Edits to a minibinder against a putative acyltransferase

A phenylalanine on a strand of the target, a putative acyltransferase from Pseudomonadota, sits at the centre of a site flanked by helices and loops. A 64-residue minibinder pairs its first strand with that target strand. All structures and outcomes here are computed, by predicting each complex and assessing its interface, and none is measured.

Target sequence: MVWSPAKPAPETYLQKAQDRIIFVAEDDSGQIIGYGDLELNGHIDHLYTHPDWVGTGVGTAVYQALEAAARKKGMVLLFVEASESARYLFERQGFHIDNRNDFSINNVPIHNYRMSKQLA

Starting binder: MIFDPDLKIPVPRARDGRPFRMIALDPAERRAYVYDGDTVTELSAESVEELIERVREFVRERRQ

The two are predicted to dock like this:
């Protein structure tokens, strides 16, 4: 069984997220179609695009908002733990792979990649 | 963390023409910024719960 990401950030998440900036993309109806967050140390913890909006530029727009905020705050490094499917997006944005992490969730082996991008 | 309201966010367009908007949330300051084209609207509240409601109400009023 593979760990599934939670629904778009609930109120409880926002109450606990006192150490980060969050960007949310919404369509005309107010449906959340993407979001991402940026911690004060340059860590991007979440980057999500709704399946009906994949390939439309929404994910890139959320990421670019996070990067713009990071640069404005004077951050020198961005870093992530990217799934295999997210790896391509971060490589296109100029991240490189630092190392592969292997672990288990509910006894299912999974991996991600520590990736980073130098901003200054 | 204090979000900079003068930050220019790239205004994204969906490749299929569907419109969308960007919202920045700063929970520590209980502030939000709604980016809608060239306009930025600052919203604030006494709690994160109230902030979310004010953002949703603001967006709902603008859909017309």
């Amino acid at each position: 069984m593979v760990w599934s990401p939670a629904k778009p950030a609930p109120e409880t998440y926002l109450q606990k997220a006192q150490d980060r900036i969050i960007f949310v993309a919404e369509d005309d109806s107010g449906q959340i179609i993407g979001y991402g967050d940026l911690e004060l140390n340059g860590h991007i913890d979440h980057l999500y695009t709704h399946p009906d909006w994949v390939g439309t530029g929404v994910g890139t727009a959320v990421y670019q908002a996070l990067e713009a905020a990071a640069r404005k705050k004077g951050m020198v490094l961005l870093f992530v733990e990217a799934s295999e499917s997210a790896r391509y997006l971060f490589e296109r944005q100029g991240f490189h792979i630092d190392n592969r992490n292997d672990f288990s969730i509910n006894n299912v082996p999974i991996h991600n990649y520590r990736m980073s991008k130098q901003l200054a | 963390m204090i979000f900079d309201p003068d930050l220019k966010i790239p205004v994204p367009r969906a490749r299929d023409g569907r419109p969308f908007r960007m919202i920045a949330l700063d929970p520590a300051e209980r502030r939000a910024y709604v980016y809608d084209g060239d306009t930025v609207t600052e919203l604030s509240a006494e709690s994160v719960e109230e902030l979310i409601e004010r953002v949703r109400e603001f967006v709902r009023e603008r859909r017309q």

The central phenylalanine is target F23. Target residues are always labelled as such, and all others belong to the binder. Each mutant is made from, and compared with, the best design so far, called the template.

The first mutant is F3D+A28R. In the binder's loops, F3 rests on target I21 and F23, while A28 touches target Q18 and hydrogen-bonds to it through the backbone. The pair is expected to improve binding and becomes the template. D3 has no lasting contact, R28 lies against target L40, and D26 gains a salt bridge to target K73. These gains may outweigh the lost nonpolar contacts, which include M1 with target I21 and L7 with target A68.

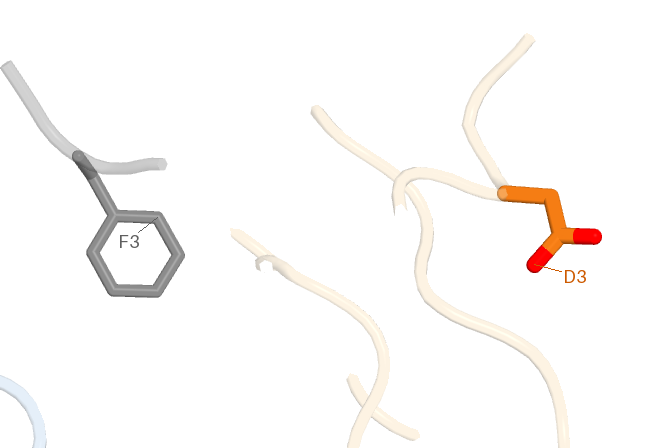
F3D, with the old binder laid onto the new pose, the old side chain gray and the new one orange; target residues, blue in close-ups, are too distant to be drawn here. The close-ups each come from a single predicted structure, whose polar contacts are dashed; the text goes by what most predictions agree on, which may be fewer bonds.

R18G+P27S changes two loop residues. R18 leans on target W53 and hydrogen-bonds to the backbone of target D52, and P27 touches target Q18. Taken together, the edits appear to disfavor predicted binding. G18 loses contact, while S27 hydrogen-bonds to the backbone of target A17, D19 and R20. The pose shifts and R15 loses its bonds to target G55 and T56, so the new bonds probably fail to repay the loosened loop.

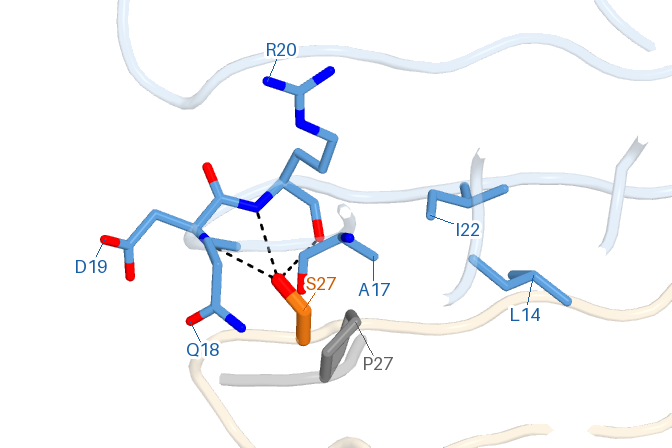
P27S beside target A17, Q18, D19 and R20.

I23P+D26S alters the first strand, where I23 pairs its backbone with target V24 and touches target E26, and D26 bridges to target K73. This variant looks like a far worse binder than the template in the prediction, and no reliable pose emerges. Proline lacks the amide hydrogen used in strand pairing, a likely cause, although the salt-bridging aspartate goes too.

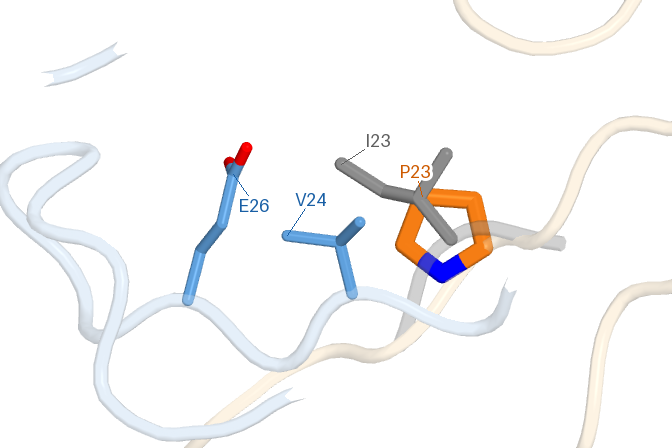
I23P with target V24 and E26.

In P27K+V48S, the loop proline starts against target Q18 and the helix valine against target L14 and Q15. The computed effect is unfavorable for binding. K27 still touches target Q18 and hydrogen-bonds to the backbone of target L14, but S48 holds no contact. Losing nonpolar cover on the target helix, or the proline's rigidity, may be responsible.

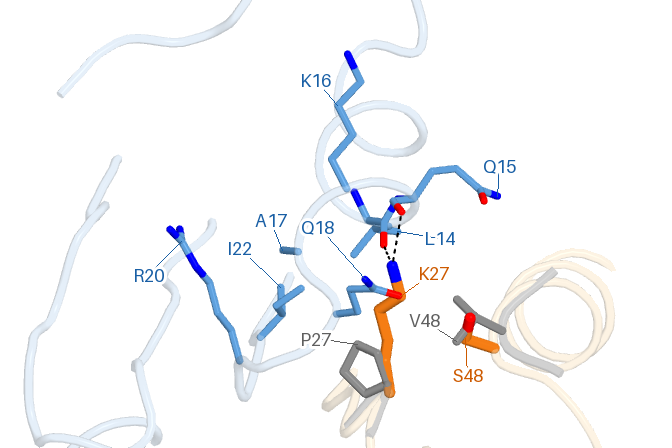
P27K and V48S near target L14, Q15 and Q18.

I2S+L25Y replaces a loop residue without steady contact and a strand residue whose backbone pairs with target I22. Modelled binding for this variant is on par with that of the template, which is kept. S2 stays free, Y25 retains the pairing and reaches target L14 and V24, and V48 adds target Q18. The extra contacts bring no evident benefit.

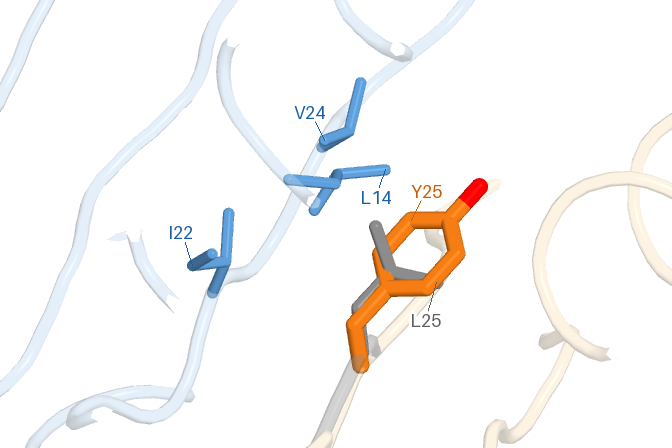
L25Y with target L14, I22 and V24.

P19D+I23Q replaces a loop proline that grazes target D27, D28 and W53, and the isoleucine beside target V24 and E26. It is expected to weaken binding greatly. D19 lands near target D28, suggesting charge repulsion. Q23 keeps the strand pairing, and target E26 gains a hydrogen bond from Q23 and a salt bridge from R63. However, M22 leaves target F23 and R63 leaves target S29, which may add to the cost.

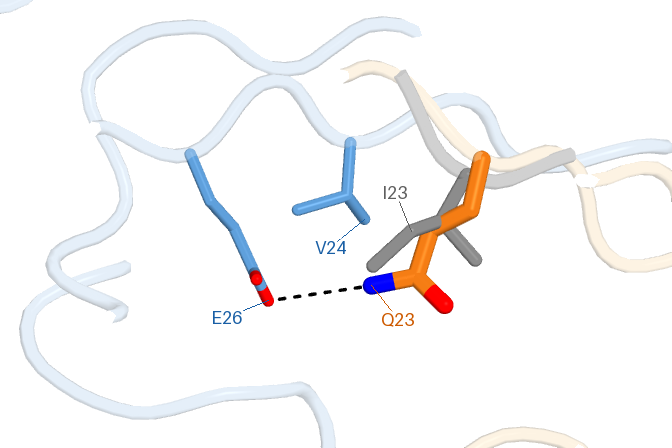
I23Q with target V24 and E26.

D6N+M22L combines a loop position lacking steady contact with the strand methionine that nestles among target F23, A25, A61 and V62. As a pair, the edits appear to disfavor computed binding. N6 remains free, and L22 touches only target A25. The shorter, branched leucine probably cannot follow methionine into the space between the target's strand and helix.

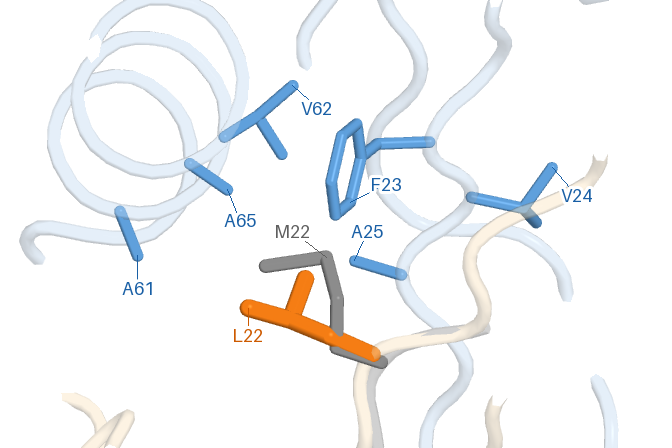
M22L among target F23, A25, A61 and V62.

In D3L+L25W, the old aspartate has no partner and the old leucine offers only its backbone pairing with target I22. The variant looks like a better binder in the model and becomes the template. L3 covers target I21 and F23, and W25 adds target L14 and V24. M1 now meets target L40 and L7 meets target A68 and A69, while D26 loses its salt bridge. Broader nonpolar burial plausibly explains the gain.

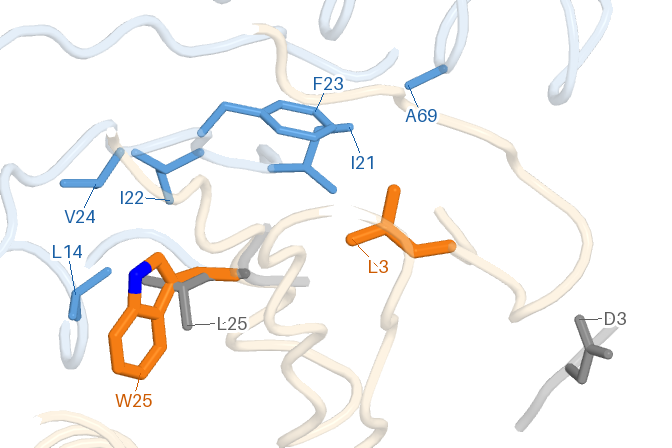
D3L and L25W with target L14, I21, F23 and V24.

M1D+F20V edits the terminal methionine, lying on target I21 and L40, and the strand phenylalanine, set among target A25, I33, V58 and A61. The predicted effect on binding is neutral, and the template stands. D1 makes no steady contact, V20 keeps only target A25 and I33, and R18 and R28 lose hydrogen bonds. The contacts do not explain why these losses are tolerated.

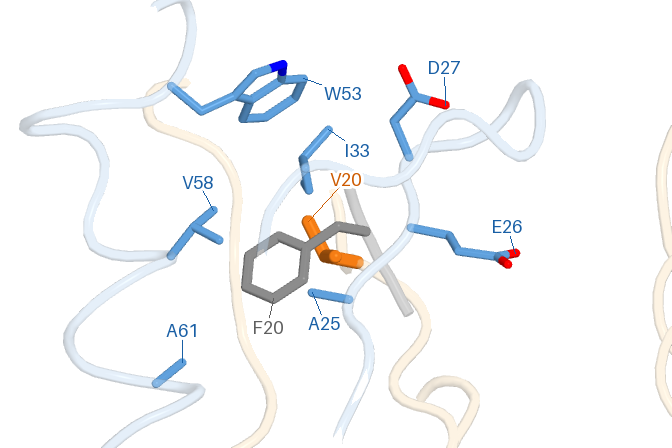
F20V with target A25, I33, V58 and A61.

L3F+I23M changes the leucine on target I21 and F23 and the isoleucine paired with target V24. This variant's computed binding is weaker than the template's. Both positions keep their partners and M23 adds target E26, but M1 leaves target L40, D26 leaves target I21, and R28 loses its backbone bond to target Q18. A bulkier ring may displace neighbours, or methionine may support the strand less well than isoleucine.

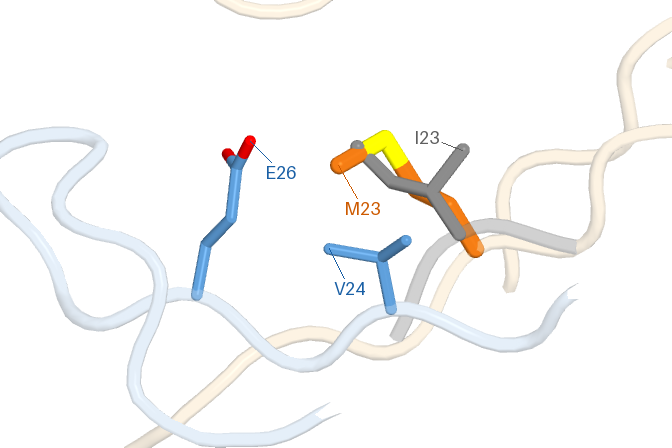
I23M with target V24 and E26.

F20Y+W25L alters the ring in the pocket of target A25, I33, V58 and A61, and the ring over target L14 and V24. It is expected to leave binding as is, and is not carried forward. Y20 loses target A61, L25 loses target V24 and M1 loses target L40, while P19 gains target D28. A large ring at position 25 seems dispensable, unless the edits offset each other.

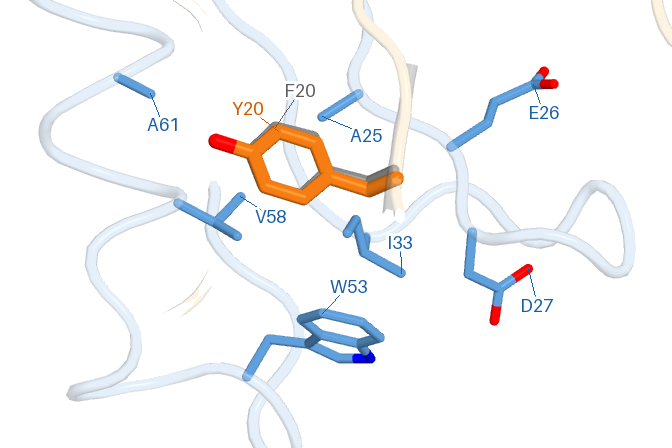
F20Y with target A25, I33, V58 and A61.

V48M+E49Q lies in the binder's helix, where V48 contacts target L14 and Q15, and E49 only brushes target Q15. Together the edits appear binding-neutral in the prediction, so the template stays. The new side chains keep the same partners, although R28 lets go of target Q18. Methionine probably supplies the nonpolar cover that serine did not.

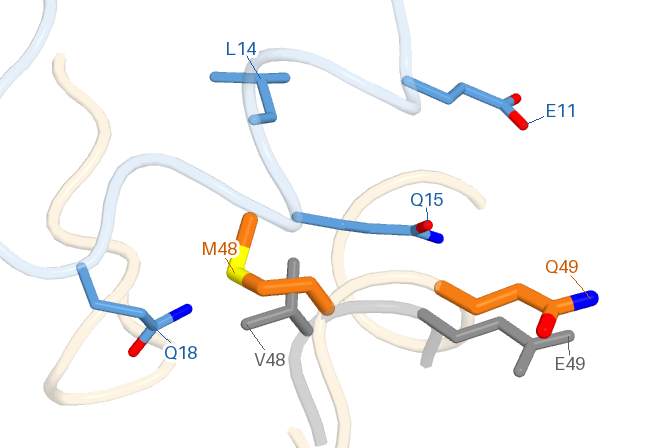
V48M and E49Q with target E11, L14, Q15 and Q18.

R15N+R28T replaces loop arginines that touch target T56 and Q18, respectively, each also bonding through its backbone. The modelled variant looks like a worse binder than the template. N15 keeps its contacts and adds a hydrogen bond to the backbone of target G55. T28 moves to target D19, while D26 loses target I21 and P27 loses target L14. The cost may therefore arise around position 28, though neither edit is tested alone.

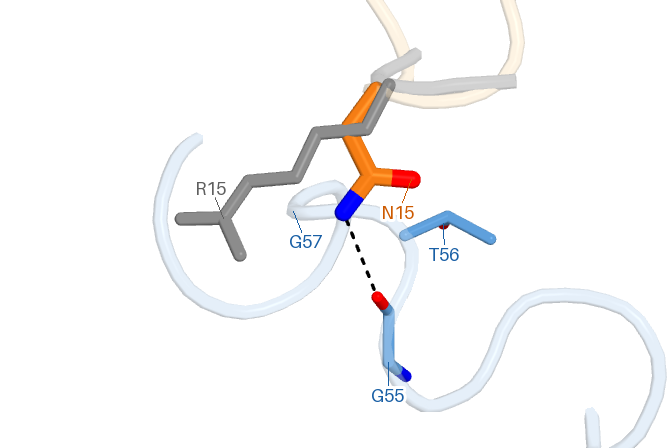
R15N with target G55, T56 and G57.

R15L+W25F changes the arginine on target T56 and the tryptophan on target L14 and V24. Its computed effect is neutral for binding, and the template is retained. Both replacements preserve those contacts and their backbone hydrogen bonds. This suggests that position 15 needs no positive charge and that a smaller ring suffices at 25.

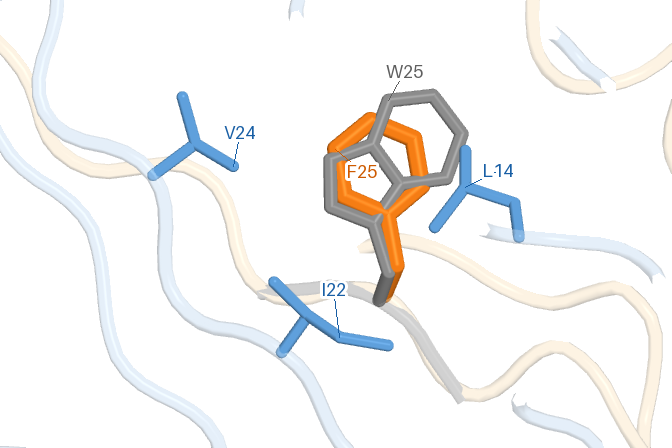
W25F with target L14, I22 and V24.

In L3Q+M22F, both old residues touch target F23, with L3 also on target I21 and M22 on target A25, A61 and V62. Predicted binding of this variant is weaker than that of the template. Q3 disengages, and F22 keeps its partners except target F23. M1, L7 and F20 also lose contacts. Uncovering the central phenylalanine is a plausible cost, and a rigid ring may fit position 22 poorly.

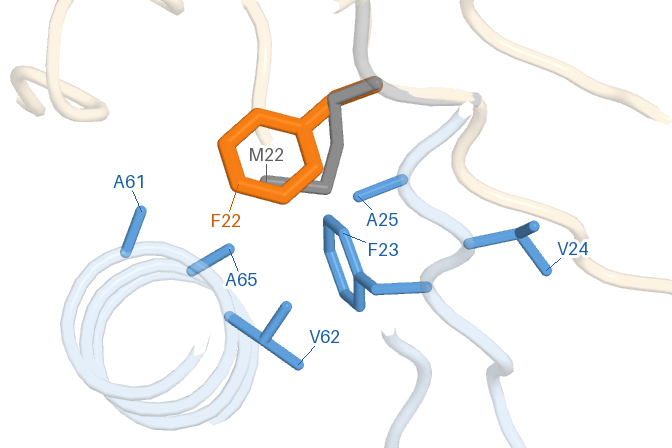
M22F among target F23, A25, A61 and V62.

M1Q+F20W replaces the methionine on target I21 and L40 and the phenylalanine among target A25, I33, V58 and A61. It is expected to improve binding and becomes the template. Q1 merely grazes target K73, while W20 keeps the pocket contacts and extends to target W53. P19 gains target D28, M22 loses target A25, and R28 leaves target Q18. The indole's longer reach may help, although its share is not isolated.

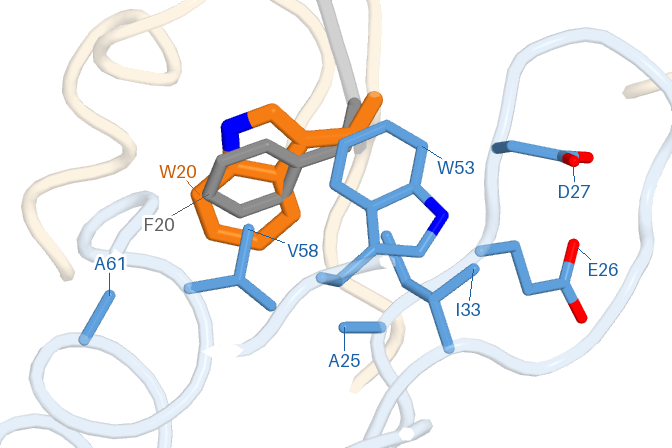
F20W with target A25, I33, W53, V58 and A61.

I9L+P19H edits loop residues, the first resting on target F23 and A65 and the second on target D28. Taken jointly, they appear neutral for modelled binding and are not adopted. L9 keeps the same partners, H19 adds a hydrogen bond to target D28, and R28 returns to target Q18. The new bond may do little more than replace one to water.

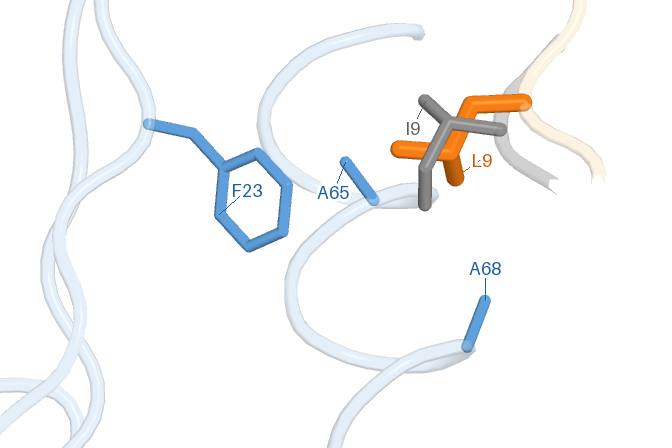
I9L with target F23, A65 and A68.

W20I+R56E replaces the pocket tryptophan and a helix arginine that forms a salt bridge with target E26. In the prediction, the variant looks like neither a better nor a worse binder than the template, which remains. I20 touches only target I33 and W53, and E56 has no partner. R18 trades target D52 and W53 for a salt bridge to target D28, which P19 leaves. P10 gains target Q64 and M22 regains target A25, so rearrangement may compensate for the losses.

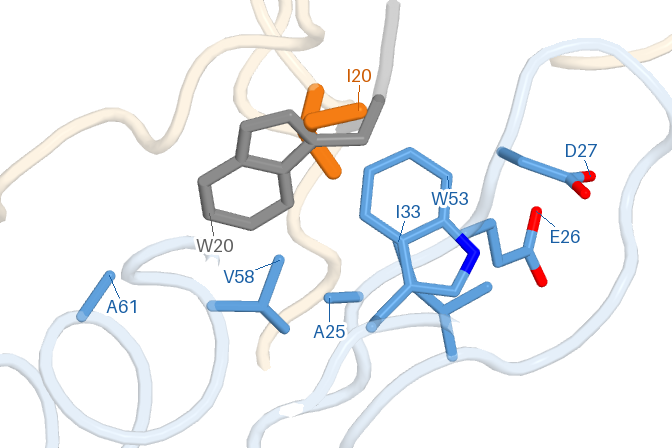
W20I with target A25, I33, W53, V58 and A61.

The best design overall is M1Q+F3L+F20W+L25W+A28R relative to the start. It is predicted to bind far better than the starting binder, and its interface is modelled with confidence.

Final binder: QILDPDLKIPVPRARDGRPWRMIAWDPRERRAYVYDGDTVTELSAESVEELIERVREFVRERRQ

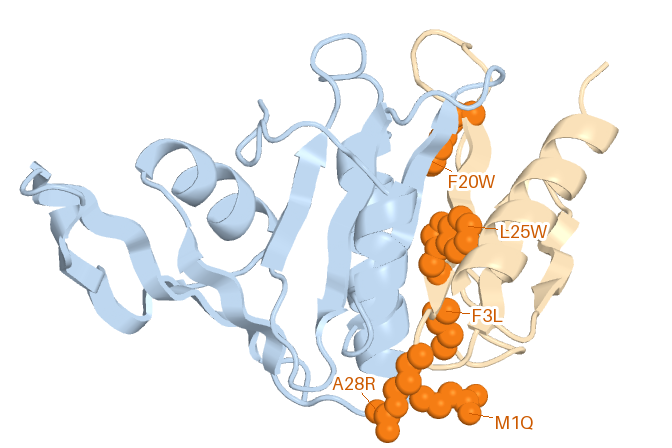
The final complex, with the target pale blue, the binder pale orange and side chains that differ from the start as orange spheres.

For this target, the predictions favor an unbroken binder strand, with R21, I23 and W25 pairing their backbones with target E26, V24 and I22, and nonpolar side chains around target F23. Methionine is preferred at 22 and isoleucine at 23, with leucine at 3 and isoleucine or leucine at 9. The best design has tryptophan at 20, reaching target W53, though smaller hydrophobic residues are tolerated. Near target L14, position 25 accepts leucine or an aromatic ring, and 48 accepts valine or methionine. Because every mutant carries paired edits, these preferences are inferences.

The predictions most strongly disfavor the mutants that put proline in the paired strand or an acid at 19 beside target D28. They also favor keeping R18, P27 and R28, and avoiding leucine or phenylalanine at 22 and serine at 48. Extra hydrogen bonds at the rim bring no dependable predicted gain, so strand pairing and nonpolar fit come first.